# A nanobody for a bacterial molybdenum cofactor carrier protein

How can one binder suit a surface that is both charged and greasy? The site on this bacterial molybdenum cofactor carrier protein mixes glutamates with prolines and aromatic rings, on helices and neighboring loops. Nonpolar groups favor burial, but a carboxylate taken out of water needs a new partner. All binding effects and structures here come from computation, not measurement.

Target sequence: MTDEYSTRADSRQPIVGVMGSGREEHPELTGPLGEWIAGRGCHLLTGGGGGVMVAVSRSFYSVEGRLGRSIGVLPGDPAAGEPGIPGGYPNPWVEIPVRTHLPLSGERGREAMSRNHLNVLTADAIVALPGGAGTRSEVELALEYRRPLMCWLGENGIIAGLEEGAAPLAGSFEELADFLEREIGPPGTA

Starting nanobody: QVQLQQSGGGLVQAGGSLRLSCAASGRIDSTYRMGWFRQAPGKEREFVGGISWSVGAKTYADSVRGRFTISRDDAKATVYLQMNSLKPEDTAVYYCATAPYGKYYGSASEYKIWGQGTQVTVSS

Backbone model:
């Protein structure tokens, strides 16, 4: 056995997953986060839809000289035999659309046929921004799979229905950035 | 409140270079973005480029991409705009600005704190 497998795995760029509202963009959160992920040489992973997903992807995409790509794992069409993508997917700033046969997301995001499992398992670290029941289900899934997760809600944001203390919460962008640095590892010697 | 002090600028021949500086008088929130804008006579302010304070992530308008470079010096709380291969159409008053992120990224209306402006004149 050669060290070829270990060497290639160690050279992969980290993947930061971002989840949140499918409707509201929260630019005061998605803007700095998208630029941070891009500037750190990470891939961005989202569900490829609107709201937080489109806003963070747009912020990420705008960064000059970035090493990572915007990845969207898309819900599938429930009709068998048709390779369908629901309307509104992928948003324009997804560079790598990952098509799935998995029709469920949102409120049904914990069910076996949900693409949210793929997002949660694939990301090296996960950031949850304000959102509704769909975001709560993704947070709960990340906790179930013991994935590195940090919520960042800003001054007035919530994840509807998520119990206080159920998930780690950053009190500032600096705390969120420290968490991400710890989980994705150093980008090499500074 | 943070104040922005600009320096640099002046008259240069086409093809030349200039470097503009924008020094902040206080700590800039890591969720704020620093932007460079310019305003030619009779035109609206237009985005030139921006840099995040947190990690130095940079964006540029198409008209300056490859010719202008933004950098920062955290110890001096200063952002720089290095302008190379200058053209007469780059003649404008240049402004630095800062604001929290907004929906219309690169729009001057989203920026709250502005430097005083620095004239750049490029002769043919």
């Amino acid at each position: 056995m050669t060290d070829e497998y270990s060497t290639r795995a160690d050279s992969r760029q980290p993947i930061v997953g971002v989840m949140g509202s499918g409707r509201e963009e929260h630019p005061e959160l998605t803007g700095p986060l998208g630029e941070w992920i891009a500037g750190r040489g990470c891939h961005l992973l989202t569900g490829g839809g609107g709201g937080v997903m489109v806003a963070v992807s747009r912020s990420f995409y705008s960064v000059e000289g970035r090493l990572g790509r915007s990845i969207g794992v898309l819900p599938g069409d429930p009709a068998a035999g048709e390779p369908g993508i629901p309307g509104g997917y992928p948003n324009p700033w997804v560079e790598i659309p990952v098509r799935t046969h998995l029709p469920l997301s949102g409120e049904r995001g914990r069910e076996a046929m949900s693409r949210n499992h793929l997002n949660v398992l694939t990301a090296d670290a996960i950031v949850a921004l304000p959102g509704g029941a769909g975001t709560r289900s993704e947070v709960e899934l990340a906790l179930e799979y013991r994935r590195p997760l940090m919520c960042w809600l800003g001054e007035n944001g919530i994840i509807a229905g998520l119990e206080e203390g159920a998930a780690p919460l950053a009190g500032s962008f600096e705390e969120l950035a420290d968490f991400l640095e710890r989980e994705i590892g150093p980008p090499g010697t500074a | 409140q943070v104040q922005l002090q600009q320096s640099g600028g002046g008259l240069v021949q086409a093809g030349g270079s200039l470097r503009l500086s924008c020094a902040a008088s206080g700590r800039i929130d890591s969720t704020y973005r620093m932007g460079w804008f310019r305003q030619a006579p009779g035109k609206e302010r237009e985005f030139v480029g921006g840099i995040s304070w947190s990690v130095g992530a940079k964006t540029y308008a198409d008209s300056v991409r490859g010719r202008f470079t933004i950098s920062r010096d955290d110890a001096k709380a200063t952002v720089y705009l290095q302008m190379n291969s200058l053209k007469p159409e780059d003649t404008a008053v240049y402004y630095c600005a800062t604001a929290p992120y907004g929906k219309y990224y690169g729009s001057a209306s989203e920026y709250k704190i502005w430097g005083q402006g620095t004239q750049v004149t490029v002769s043919s």

Numbering is sequential along each chain, without an antibody numbering scheme. At the outset, the binder's Arg33 forms a salt bridge with target Glu35, while its Lys58 backbone and framework Arg65 hold target Glu64. Each variant is compared with the template, the best design so far.

## S52D/S54R

Should S52D/S54R bind worse than the template?

Prediction: Yes, worse. In CDR2, Ser52 rests against target Glu35, and Ser54 grazes target Trp36 and Phe173. The variant has no reliable pose. Aspartate may repel Glu35 and arginine may crowd the rings, but their effects cannot be separated.

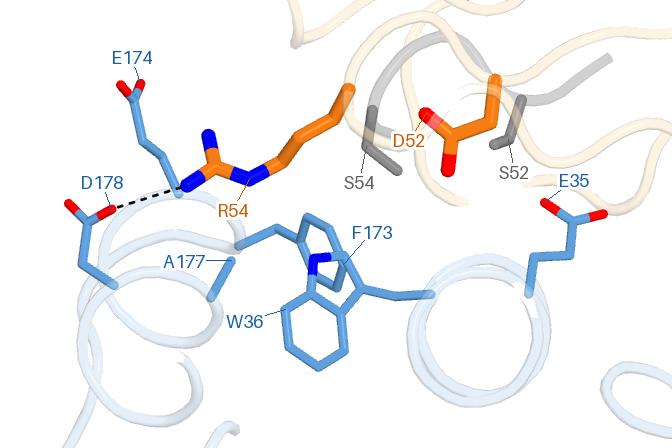
S52D/S54R near target Glu35, Trp36 and Phe173, with old side chains gray, new ones orange and target residues blue. In every panel, a dashed line is a polar contact in that particular model; the text counts only contacts that most of the models share.

## S30A/V55Y

Would the binder bind better or worse after S30A/V55Y?

Prediction: Worse, apparently. Ser30 in CDR1 brushes target Phe173 and Glu174, while Val55 in CDR2 sits against target Trp36. The new contacts are uncertain. Alanine removes a hydroxyl near an acid, and tyrosine may be too large for valine's place.

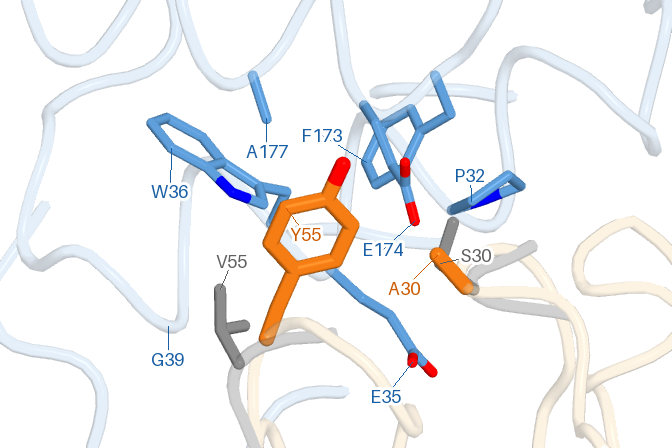
S30A/V55Y laid onto the template's pose, near target Trp36, Phe173 and Glu174.

## A57P/G102Y

What does A57P/G102Y do to affinity?

Prediction: Affinity decreases. Ala57 in CDR2 nestles against target Glu35 and Val63, and Gly102 in CDR3 just reaches target Pro27. No dependable pose emerges. Both mutations add bulk and restrict the backbone, so either could distort its loop.

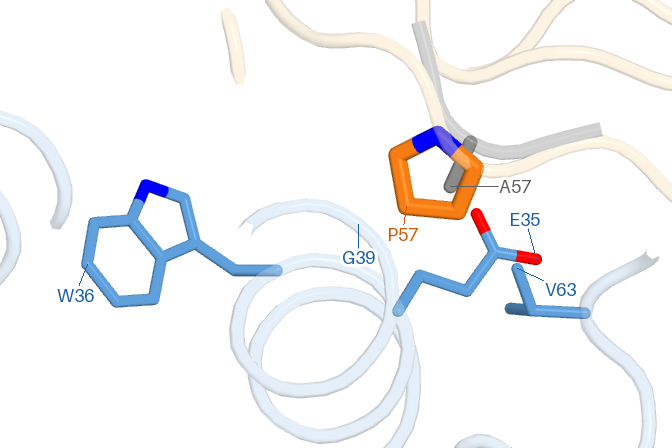
A57P laid onto the template's pose, near target Glu35 and Val63.

## G102R/K103Y

Is G102R/K103Y likely to bind worse than the template?

Prediction: Yes, worse than the template. Both CDR3 residues skim target Pro27, and Lys103 also approaches target Glu25 and Arg58. The variant cannot be placed with confidence. Losing glycine's flexibility could matter, as could moving the positive charge from position 103.

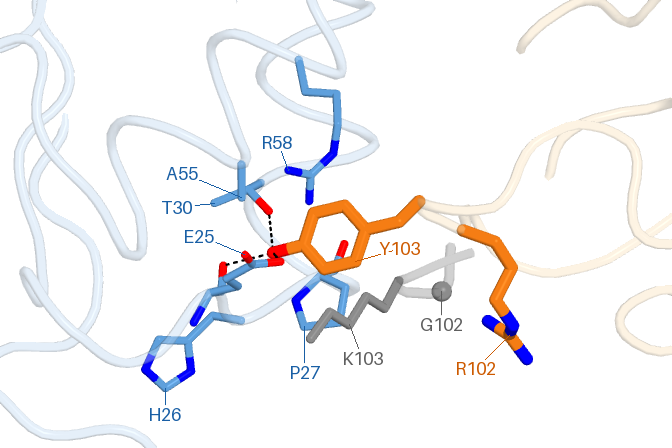
G102R/K103Y near target Glu25, Pro27 and Arg58.

## D29P

Would the nanobody bind better or worse after D29P?

Prediction: Better. Neither aspartate nor proline at this CDR1 position keeps a steady contact with the target, so contacts do not explain the gain. Proline may stiffen the loop, or removing a negative charge may suit the acidic site. D29P enters the template.

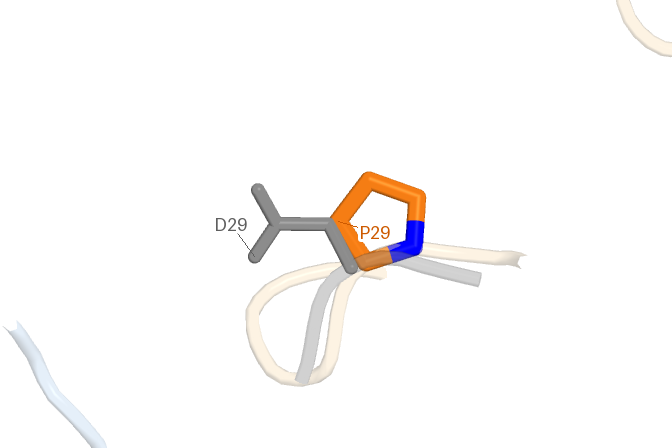
D29P, with no target residue close enough to draw.

## T31I/K103R

How does T31I/K103R affect affinity?

Prediction: Affinity decreases sharply. In this template, Thr31 in CDR1 leans on target Trp152 and Phe173, and Lys103 forms a salt bridge with target Glu25. The variant's pose is unresolved. Arginine preserves the charge, so suspicion falls on the bulkier isoleucine, though this pair alone cannot settle it.

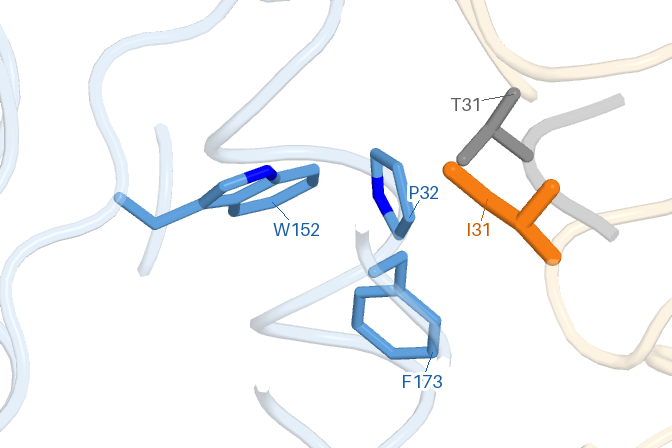
T31I near target Pro32, Trp152 and Phe173.

## Y101L

Should we expect Y101L to bind worse than the template?

Prediction: Yes, far worse. Tyr101 in CDR3 lies over target Gly31, Pro32 and Glu35, and hydrogen-bonds to Glu35. With leucine, no trustworthy pose remains. This lone mutation suggests that hydrophobicity is not enough: the flat ring, the hydroxyl or both seem necessary.

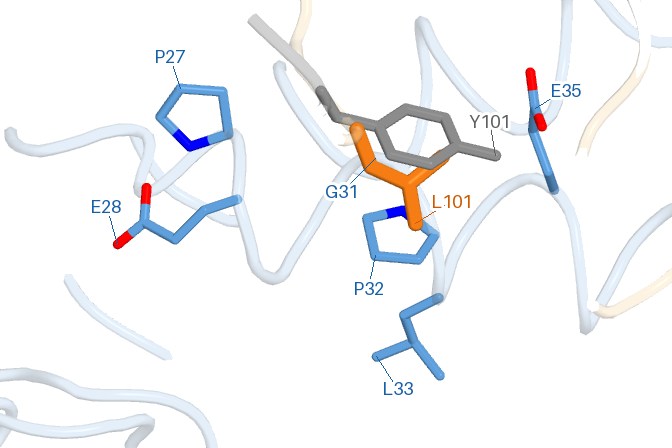
Y101L laid onto the template's pose, near target Gly31, Pro32 and Glu35.

## A99G/K103R

Would the binder bind better or worse with A99G/K103R?

Prediction: Better. CDR3 position 99 has no lasting target contact before or after. Arg103 keeps the salt bridge to target Glu25 and now lies against that residue, despite approaching the like charge of target Arg58. The binder's Tyr105 also gains contact with target Ser62, perhaps because glycine lets the loop resettle.

Neither mutation can take sole credit, and both join the template. Since arginine is tolerated here, T31I looks the likelier cause of the loss predicted earlier for T31I/K103R.

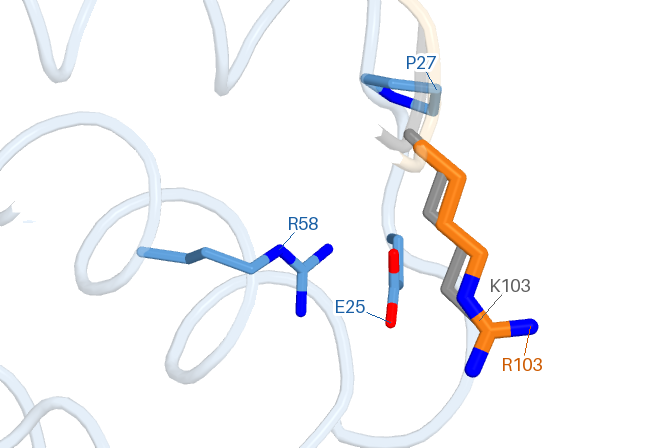
K103R near target Glu25, Pro27 and Arg58.

## S52Q/S54Y

What is the effect of S52Q/S54Y on affinity?

Prediction: Affinity falls steeply. Ser52 now lightly touches target Glu35, and Ser54 sits against target Phe173. The variant finds no convincing pose. As with S52D/S54R, both serines grow, but here no charge is added, so crowding could explain both results.

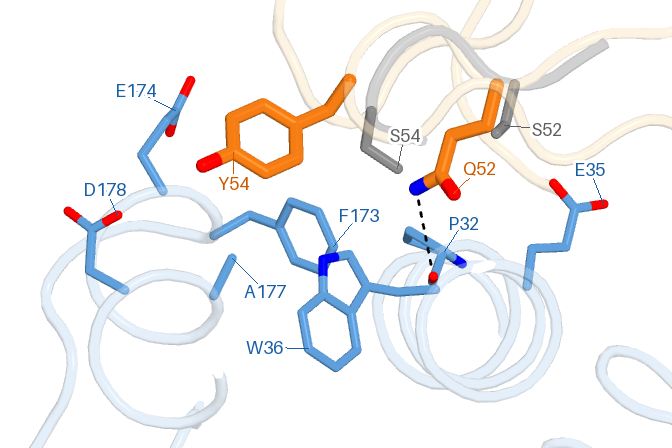
S52Q/S54Y near target Glu35, Trp36 and Phe173.

## Y101I/R103N

Would Y101I/R103N bind worse than the template?

Prediction: Yes, much worse. Isoleucine cannot reproduce Tyr101's hydrogen bond to target Glu35, and neutral asparagine cannot replace Arg103's salt bridge to target Glu25. The new residues' contacts are undetermined. Given Y101L, losing the tyrosine may be explanation enough.

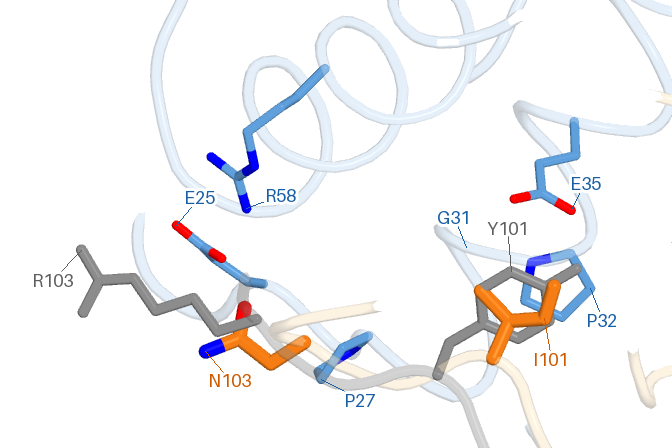
Y101I/R103N near target Glu25, Gly31, Pro32 and Glu35.

## Y111D/K112Q

Does the binder bind better or worse after Y111D/K112Q?

Prediction: Far better. Neither position, late in CDR3, steadily touches the target before or after. Elsewhere, the binder's Tyr105 gains contact with target Arg58 and Ser59, while Arg103 loses its salt bridge to target Glu25.

The mutations may reshape CDR3 so that Tyr105 lies more fully along the helix. They also make the binder more negative, so simple attraction to the acidic site does not explain the predicted gain. Both are carried forward, their separate effects unknown.

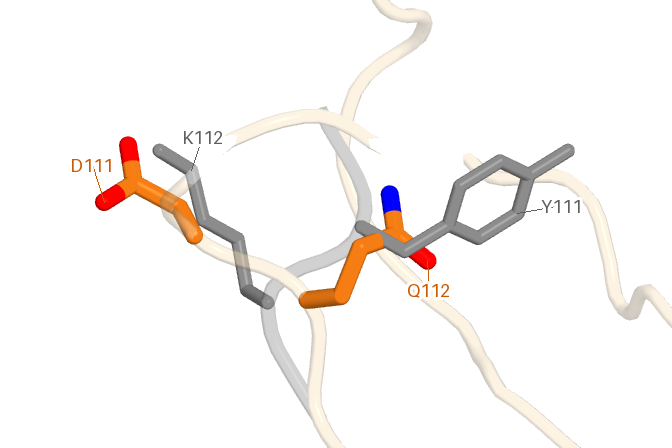
Y111D/K112Q, with the old binder laid onto the new pose and no target residue close enough to draw.

## S107G

What happens to affinity with S107G?

Prediction: There is no discernible effect. Neither serine nor glycine at this CDR3 position makes a persistent target contact, and the extra backbone freedom seems to matter little. The template keeps Ser107.

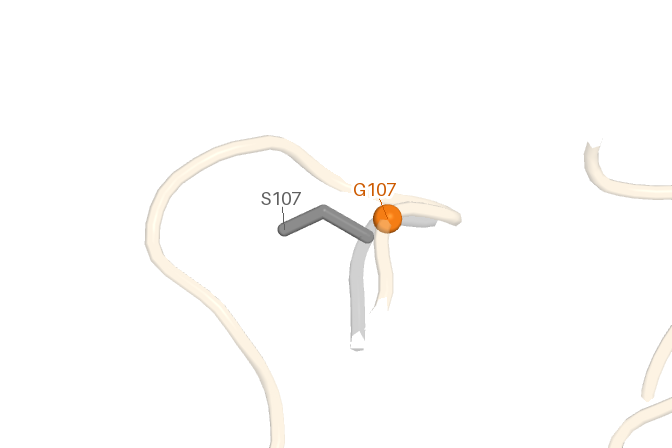
S107G, with no target residue near enough to show.

## Y101E/G102S

Should Y101E/G102S bind worse than the template?

Prediction: Yes, far worse. Tyr101 covers target Gly31 and Pro32 and hydrogen-bonds to Glu35, while Gly102 grazes target Pro27. The variant has no credible pose. Glutamate removes the ring and would bring like charges together, and serine may add strain by replacing glycine.

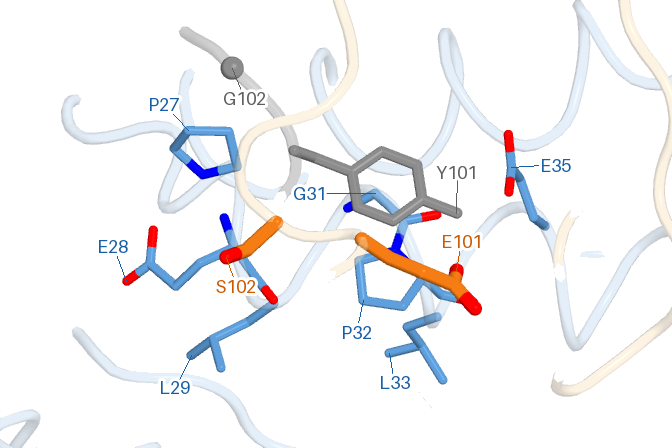
Y101E/G102S laid onto the template's pose, near target Pro27, Pro32 and Glu35.

## S52H/R103L

Will the nanobody bind better or worse after S52H/R103L?

Prediction: Much worse, apparently. Ser52 rests on target Glu35, whereas Arg103 now only brushes target Glu25 and Pro27. The new contacts are unclear. Histidine may overfill serine's space, consistent with the other variants at position 52, but losing arginine could also contribute.

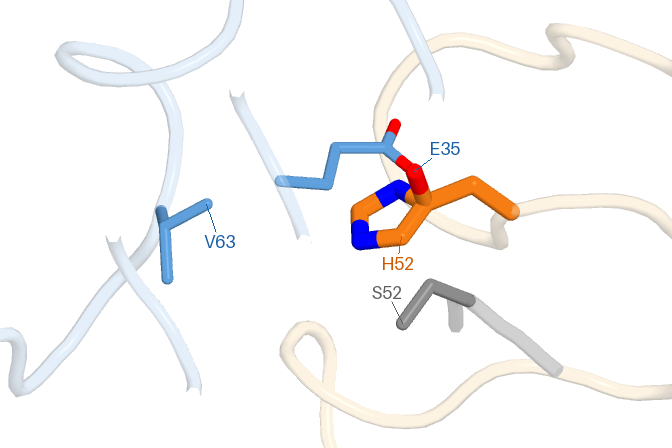
S52H near target Glu35 and Val63.

## V55Q/Y101M

How does affinity respond to V55Q/Y101M?

Prediction: Affinity drops greatly. Val55 fits against target Trp36 and Gly39, and Tyr101 still hydrogen-bonds to target Glu35. The variant cannot be reliably positioned. Glutamine puts a longer, polar side chain on a nonpolar patch, and methionine, like every other replacement at position 101, lacks tyrosine's ring and hydroxyl.

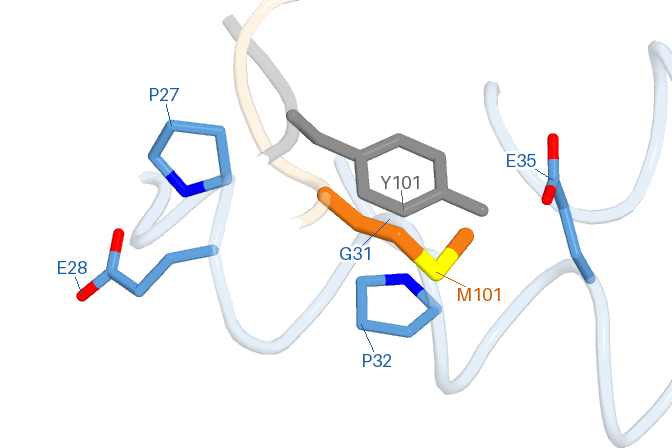
Y101M laid onto the template's pose, near target Gly31, Pro32 and Glu35.

## The resulting design

The best design carries D29P/A99G/K103R/Y111D/K112Q. It is predicted to bind far better than the starting nanobody, with a confidently modelled interface.

Final sequence: QVQLQQSGGGLVQAGGSLRLSCAASGRIPSTYRMGWFRQAPGKEREFVGGISWSVGAKTYADSVRGRFTISRDDAKATVYLQMNSLKPEDTAVYYCATGPYGRYYGSASEDQIWGQGTQVTVSS

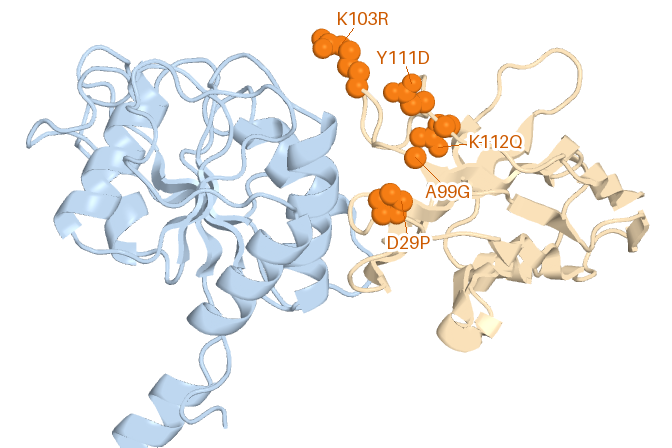
The whole final complex, with the target pale blue, the binder pale orange and side chains that differ from the start as orange spheres.

## What does this target want from a binder?

The predictions favor surrounding target Glu35 with partners: a salt bridge from Arg33 and hydrogen bonds from Tyr101 and Tyr105. Tyr101 also covers target Gly31 and Pro32, and its replacement by leucine alone is enough for a large predicted loss. Tyr105 extends across target Arg58, Ser59 and Ser62. Target Glu64 is held by the binder's Arg65 and Lys58 backbone, with Tyr60 alongside, and target Glu174 accepts a hydrogen bond from Ser30.

Compact side chains appear to suit the rest: Thr31 against target Pro32, Trp152 and Phe173, Ser54 against Phe173, Val55 against Trp36, and Ser52 and Ala57 beside Glu35. The predictions discourage enlarging these residues or Gly102, although all of that evidence comes from paired mutations.

A salt bridge to target Glu25 appears dispensable, though every variant that removes the positive charge at position 103 is predicted to be weaker, always alongside a second mutation. Each predicted gain involves a loop position with no steady target contact. The predictions therefore favor preserving the central contacts while varying the loop residues that may position them.